The target is an acylphosphatase from Rosistilla: MERIEVFYRGHVQGVGFRYNACEQADGLVVTGWVQNLPDRRVQMVAEGSVGDLKELLRRIDFSMSGNIRDKSVAWQAATGQLAPFQIKH

The starting binder is a nanobody, numbered sequentially along its chain rather than by an antibody scheme: DVQLQASGGGSVQAGGSLRLSCVASQNIFSFYYMGWYRQVPGSQRERVALINSRGTRYAGSVEGRFTISRDNAKNSIYLQMNNLKPEDSAVYYCRAFARRGYWGQGTQVTVSS

The two are predicted to dock like this:
């Protein structure tokens, strides 16, 4: 069990990013959230197996490739405390 | 509103081939990606193949056997399915995504051993 915190930059707000991220998590066993930040970034926090987390990252990178200018990924120890993966408002 | 019309399903023996087509009601350049999903009754939809302007992605279970392609002039995507197996039997759905997701009505693929 691992945790990632990801910050996405680019044309990532107002384009269906959070909705797409939740759809890309289908079939994966992940918890956490995706939310718009006031500085126009999108934050994703997710916990799960390394394999599922890597696949989630790959799916989002592919599906939003035209909108993502860059991202930062930090790998952390899982808390085990996160709700099912969802949009956070 | 976006409409997606999938076709090309049918029955085939294992080892056979089928080609699925999906026609969109608008120019497919406007989508961030398109693709094919499949579903067996009682299960979640499974991602099969995706395509965008940068490339393609496949589920591991179909890689090497299935090929997704698109024809922008016809506003269409295709799924060439070779060396079909009984476990490929499912309803196949066309998918498009921009600001929201759009689904076609599905086309049945049945592979008998």
């Amino acid at each position: 069990m691992e945790r990632i915190e990801v910050f996405y930059r680019g044309h990532v707000q107002g384009v269906g990013f959070r909705y797409n991220a939740c759809e890309q998590a289908d079939g994966l066993v992940v918890t956490g959230w995706v939310q718009n930040l006031p500085d126009r970034r999108v934050q994703m926090v997710a916990e799960g197996s390394v394999g599922d987390l890597k696949e989630l990252l790959r799916r989002i990178d592919f599906s939003m490739s035209g909108n993502i200018r860059d991202k930062s990924v930090a790998w952390q120890a899982a808390t085990g405390q996160l709700a099912p993966f969802q949009i956070k408002h | 509103d976006v409409q997606l019309q999938a076709s090309g399903g049918g029955s085939v023996q294992a080892g056979g081939s089928l080609r699925l087509s999906c026609v969109a009601s608008q120019n497919i350049f406007s989508f961030y990606y398109m693709g094919w999903y499949r579903q067996v009754p009682g299960s979640q939809r499974e991602r099969v193949a995706l395509i965008n302007s940068r490339g393609t992605r496949y589920a591991g279970s179909v890689e090497g056997r299935f090929t997704i392609s698109r024809d922008n002039a016809k506003n269409s995507i295709y799924l060439q399915m070779n060396n079909l197996k009984p476990e490929d039997s499912a309803v196949y759905y066309c998918r498009a995504f921009a600001r929201r997701g759009y689904w076609g009505q599905g086309t049945q693929v049945t592979v008998s051993s």

All structures and effects on binding described here are computational judgements drawn from predicted interfaces, not measurements.

## Mutant 1: T56D

T56D, compared with the starting reference, is predicted to reduce affinity greatly. T56, in CDR2, only grazes the target's F62, and the mutant cannot be placed reliably on the target. A negative charge may be unwelcome beside that aromatic ring, but so slight a contact does not explain so large a loss.

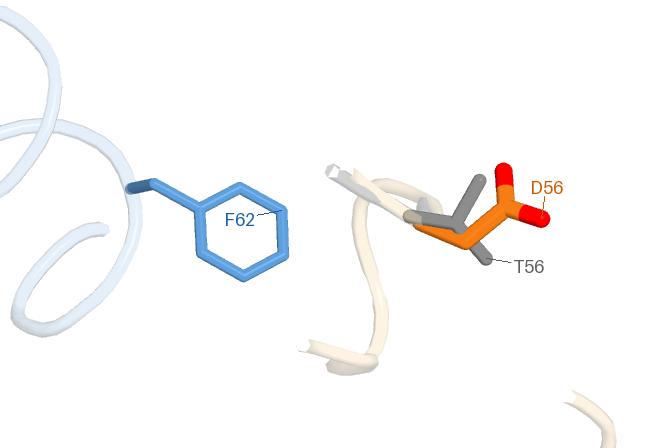
T56D near the target's F62, overlaid on the reference pose, with the old side chain in gray, the new one in orange and the target in blue. These views use one predicted model apiece and draw its polar contacts as dashes; the description keeps to bonds found in a majority of the models.

## Mutant 2: Y32F

There is reason to expect that Y32F makes binding neither stronger nor weaker. Y32, in CDR1, rests against the target's V15 and M64. Phenylalanine keeps both contacts and also reaches N67, so the tyrosine hydroxyl appears dispensable. Elsewhere, the binder's R57 loses both its salt bridge to the target's E55 and its close approach to the like-charged R58. The reference is unchanged.

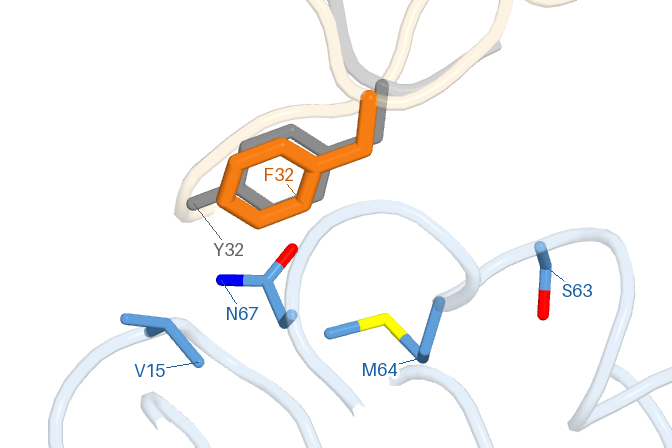
Y32F with the target's V15, S63, M64 and N67.

## Mutant 3: Y33V, R54L and R99N

Upon replacements Y33V, R54L and R99N, the complex is predicted to form far less readily. In the reference, Y33 of CDR1 hydrogen-bonds to the target's N20 and Q24 and lies against S63. R54 of CDR2 touches the target's S65, while R99 of CDR3 contacts V15 and hydrogen-bonds to the backbone of G14. The mutant has no dependable modelled position. Valine cannot make the tyrosine's hydrogen bonds, but any of these replacements could contribute.

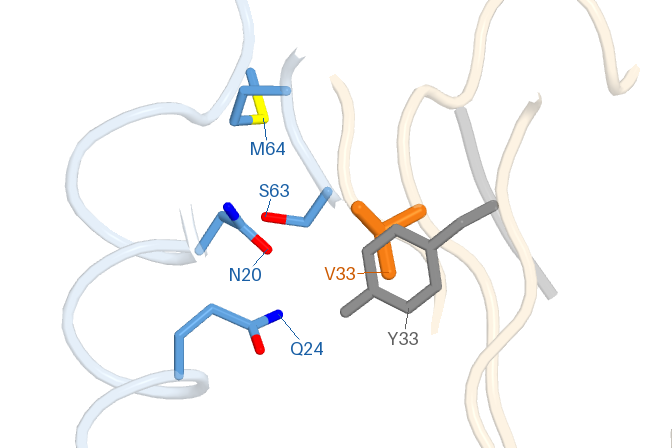
Y33V with the target's N20, Q24, S63 and M64.

## Mutant 4: Y32M

Y32M probably makes little difference to predicted binding. Methionine meets the target's V15 and M64 just as tyrosine does. Together with Y32F, this suggests that the nonpolar patch accepts a sizeable hydrophobic side chain whether or not it is aromatic. The reference keeps Y32.

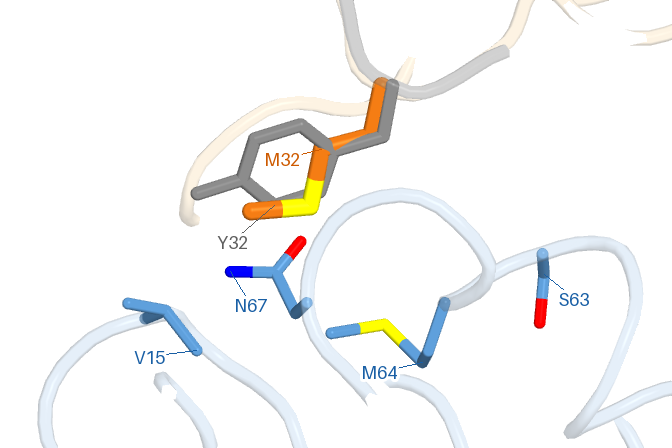
Y32M with the target's V15, S63, M64 and N67.

## Mutant 5: R57F

R57F, compared with the reference, is predicted to enhance affinity greatly. R57, in CDR2, forms a salt bridge with the target's E55 and touches F62, but also brings its positive charge close to R58. Phenylalanine gives up the salt bridge and settles against R58, R59 and F62, all on one target helix.

Arginine side chains offer aliphatic stems and flat guanidinium faces, so even a positively charged patch can accommodate an aromatic ring. The broader packing and the removal of repulsion plausibly outweigh the lost ion pair. This mutant becomes the reference.

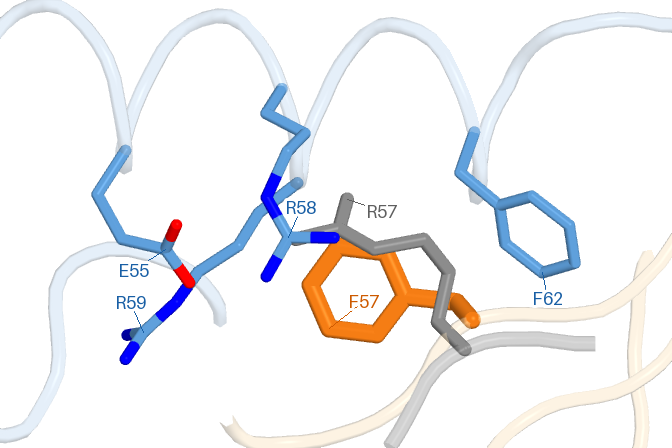
R57F with the target's E55, R58, R59 and F62.

## Mutant 6: Y32H, R95Y and R99T

There is reason to expect that Y32H, R95Y and R99T together make binding weaker. H32 trades contact with the target's V15 and M64 for a hydrogen bond to N67. In CDR3, R95 forms a salt bridge with the target's E23, which Y95 merely brushes. T99 stays against V15 but lacks the arginine's hydrogen bond to the G14 backbone. The new bond apparently fails to repay these losses, whose separate costs are unknown, and the reference stands.

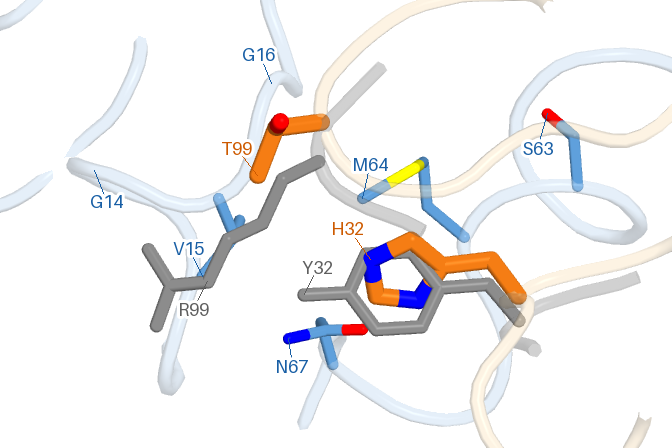
Y32H and R99T with the target's G14, V15, G16, S63, M64 and N67.

## Mutant 7: F57E

Upon replacement F57E, the complex is expected to form less readily. Glutamate makes a salt bridge with the target's R58 and still touches F62, but loses the ring's packing against R58 and R59. The binder's framework residue R47 also gains a salt bridge to E55, comes close to the like-charged R58 and loses its packing against Q24. Charge complementarity at position 57 seems worth less than broad nonpolar contact, perhaps because an exposed ion pair competes with water. F57 is retained.

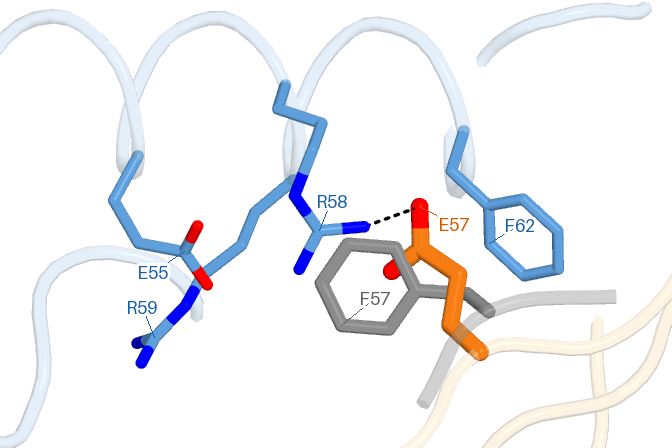
F57E with the target's E55, R58, R59 and F62.

## Mutant 8: Y33S

Y33S probably impairs binding severely, as the prediction no longer settles on a credible complex. Serine keeps a hydroxyl, but is likely too short to reach the target's N20 and Q24 or to cover S63 as tyrosine does. This single replacement points to Y33 as an anchor, and it stays in the reference.

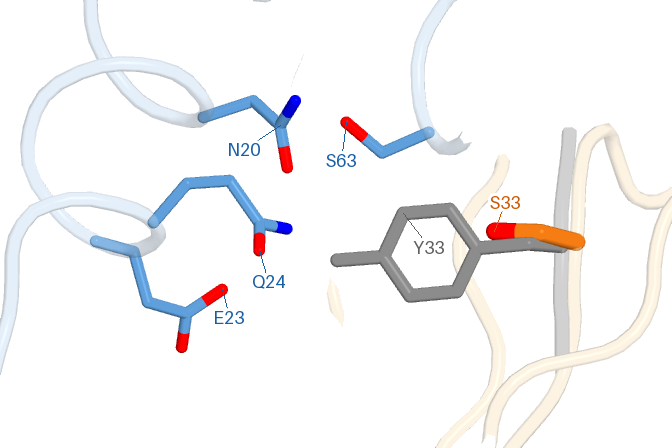
Y33S overlaid on the reference pose, with the target's N20, E23, Q24 and S63.

## Mutant 9: I51V, N52H and G101N

The combination of I51V, N52H and G101N is predicted to reduce affinity sharply relative to the reference. I51 of CDR2 and G101 of CDR3 have only glancing contact with the target's F62 and Y19, respectively. N52 is more closely engaged, lying against F62 and hydrogen-bonding to its backbone and to S65. A bulkier histidine may not fit that geometry, but the mutant's placement is too uncertain to show this, and the other replacements may share the responsibility.

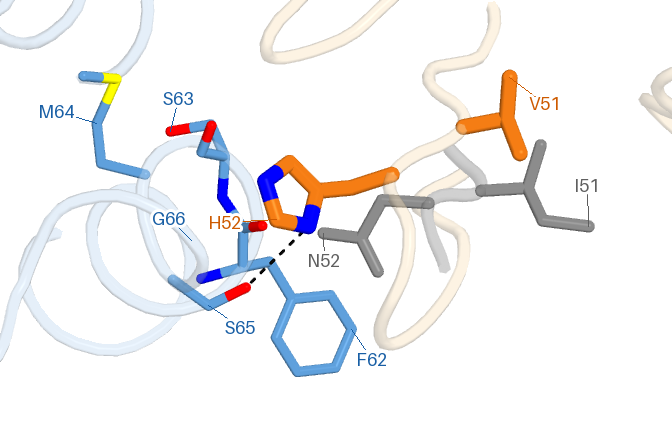
N52H and I51V with the target's F62, S63, M64, S65 and G66.

## Mutant 10: Y32G, Y33K and R95Y

There is reason to expect that Y32G, Y33K and R95Y make binding much weaker. No trustworthy arrangement of the chains emerges. Glycine removes the side chain facing the target's V15 and M64, flexible lysine replaces the ring that bonds to N20 and Q24, and tyrosine cannot form a salt bridge with E23. Losing Y33 might suffice, given Y33S, but this mutant does not separate the effects.

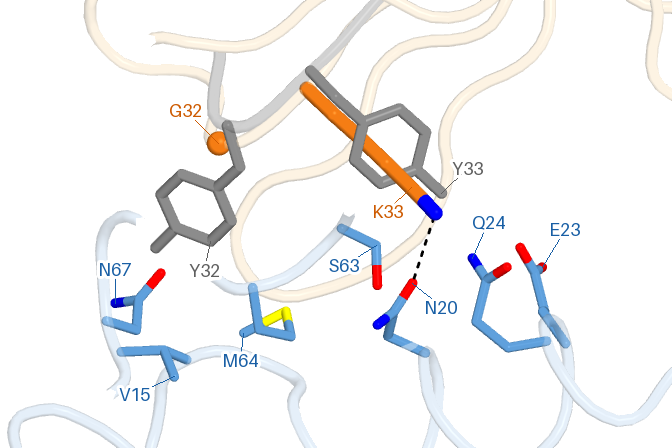
Y33K and Y32G with the target's V15, N20, E23, Q24, S63, M64 and N67.

## Mutant 11: F57H

Upon replacement F57H, the complex is computed to form far less readily. Histidine still lies against the target's R58 and F62 and adds a hydrogen bond to R58, but loses contact with R59. The binder's R47 again loses its packing against Q24. The site appears to prefer a larger, less polar ring, although these modest changes do not fully account for the size of the drop. F57 remains.

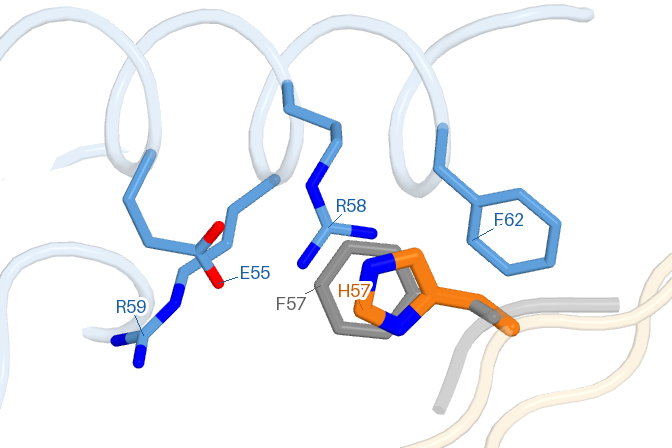
F57H with the target's E55, R58, R59 and F62.

## Mutant 12: L50M

L50M probably improves binding, according to the prediction. Both leucine and methionine at this CDR2 position sit against the target's F62, so no new partner explains the gain. Methionine is longer and more flexible, and its polarizable sulfur suits aromatic rings, which may allow a closer fit. The mutant becomes the reference, carrying M50 and F57.

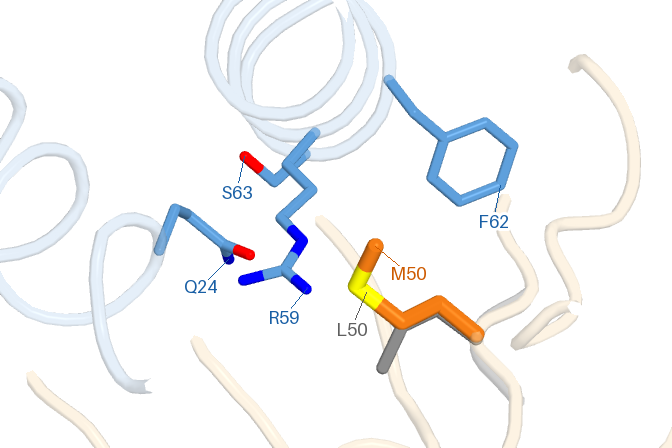
L50M with the target's Q24, R59, F62 and S63.

## Mutant 13: Y32F, Y33F and F57D

Y32F, Y33F and F57D, compared with the reference, are predicted to reduce affinity greatly. F32 again keeps the target's V15 and M64 and adds N67. F33 touches N20 and S63 but, lacking a hydroxyl, no longer hydrogen-bonds to N20 and Q24. D57 pairs with R58 and touches F62, giving up the packing against R58 and R59.

The binder's R47 gains a salt bridge to E55, approaches the like-charged R58 and loses its hydrogen bond to Q24. The backbone of the binder's Y58 also loses its hydrogen bond to the target's R58. Since Y32F alone is neutral in the earlier prediction, positions 33 and 57 are the likelier causes. None of these replacements is kept.

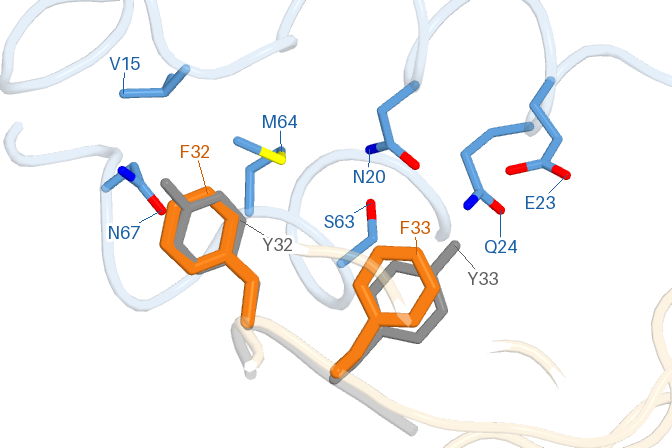
Y32F and Y33F with the target's V15, N20, E23, Q24, S63, M64 and N67.

## Mutant 14: Y33S

There is reason to expect that Y33S, now made alongside M50, makes binding much weaker. Once more the nanobody finds no reliable position. Whatever M50 adds at the target's F62 does not appear to compensate for losing the tyrosine's contacts with N20, Q24 and S63.

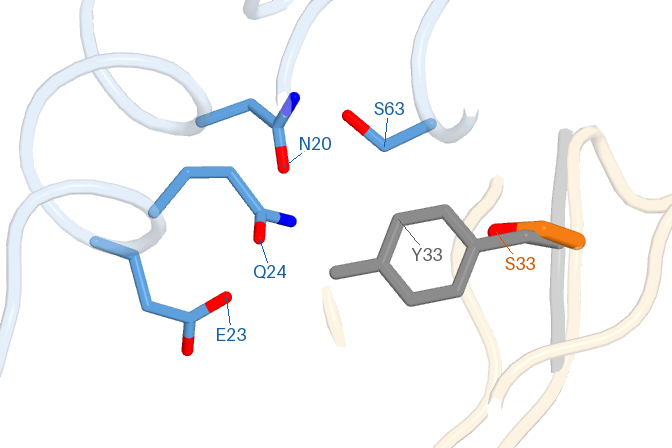
Y33S superimposed on the reference pose, with the target's N20, E23, Q24 and S63.

## Mutant 15: N52A

Upon replacement N52A, the complex is predicted to form far less readily, and its geometry becomes uncertain. Alanine lacks the amide that hydrogen-bonds to the target's F62 backbone and S65. Because this loss comes from removing bulk, crowding cannot explain it. The asparagine's polar contacts plausibly hold CDR2 against the helix, and N52 is retained.

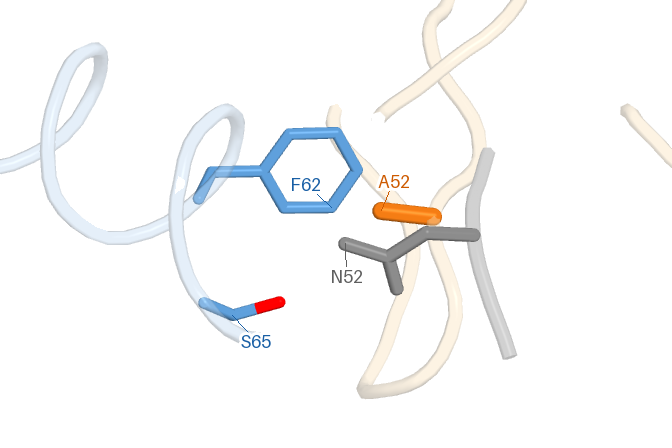
N52A with the target's F62 and S65.

## Mutant 16: R95K, R99G and G101M

R95K, R99G and G101M, all in CDR3, probably improve predicted binding. K95 preserves the salt bridge to the target's E23. R99, which in this reference only rests against V15, gives way to a glycine that skims V15, G16 and Y19. Where G101 hardly reaches Y19, methionine extends along Y19, N20 and E23.

Elsewhere, the binder's Y33 gains packing against N20, and its framework residue Y37 now touches and hydrogen-bonds to E23, while Y32 loses contact with M64. Fuller coverage of the helix bearing Y19 to E23 is a plausible cause, though no replacement can be credited individually. The mutant becomes the reference.

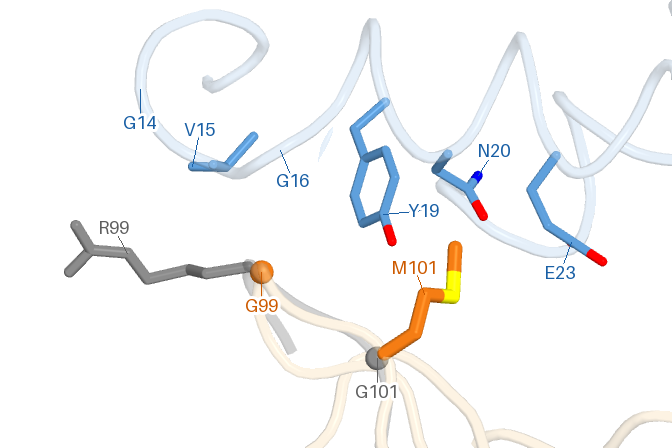
R99G and G101M with the target's G14, V15, G16, Y19, N20 and E23.

## What the predictions favor

The best design carries L50M, R57F, R95K, R99G and G101M. Its interface is modelled with confidence, and it is predicted to bind far better than the starting nanobody: DVQLQASGGGSVQAGGSLRLSCVASQNIFSFYYMGWYRQVPGSQRERVAMINSRGTFYAGSVEGRFTISRDNAKNSIYLQMNNLKPEDSAVYYCKAFAGRMYWGQGTQVTVSS

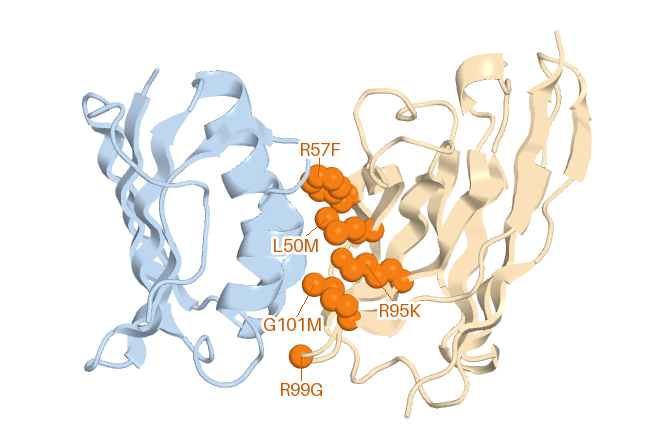
The final complex, with the target in pale blue, the binder in pale orange and side chains that differ from the start as orange spheres.

The predictions favor a binder that engages two helical stretches of the target. Around the target's R58, R59 and F62, they prefer nonpolar packing: phenylalanine at binder position 57 and methionine at 50. The small amide of N52 supplies hydrogen bonds to the F62 backbone and S65.

Along the target's Y19 to Q24, they favor tyrosine at binder position 33, with the reach and hydroxyl to bond to N20 and Q24. A positive charge at 95 opposite E23 and methionine at 101 also fit, although both are tested only in combination. The binder's Y37, R47 and F97 add contacts here but are never varied. Position 32, beside the target's V15, accepts tyrosine, phenylalanine or methionine.

The predictions argue against shortening Y33, removing the amide of N52, placing aspartate at 56, or exchanging F57 for a charged or polar side chain, even one that gains a salt bridge or hydrogen bond.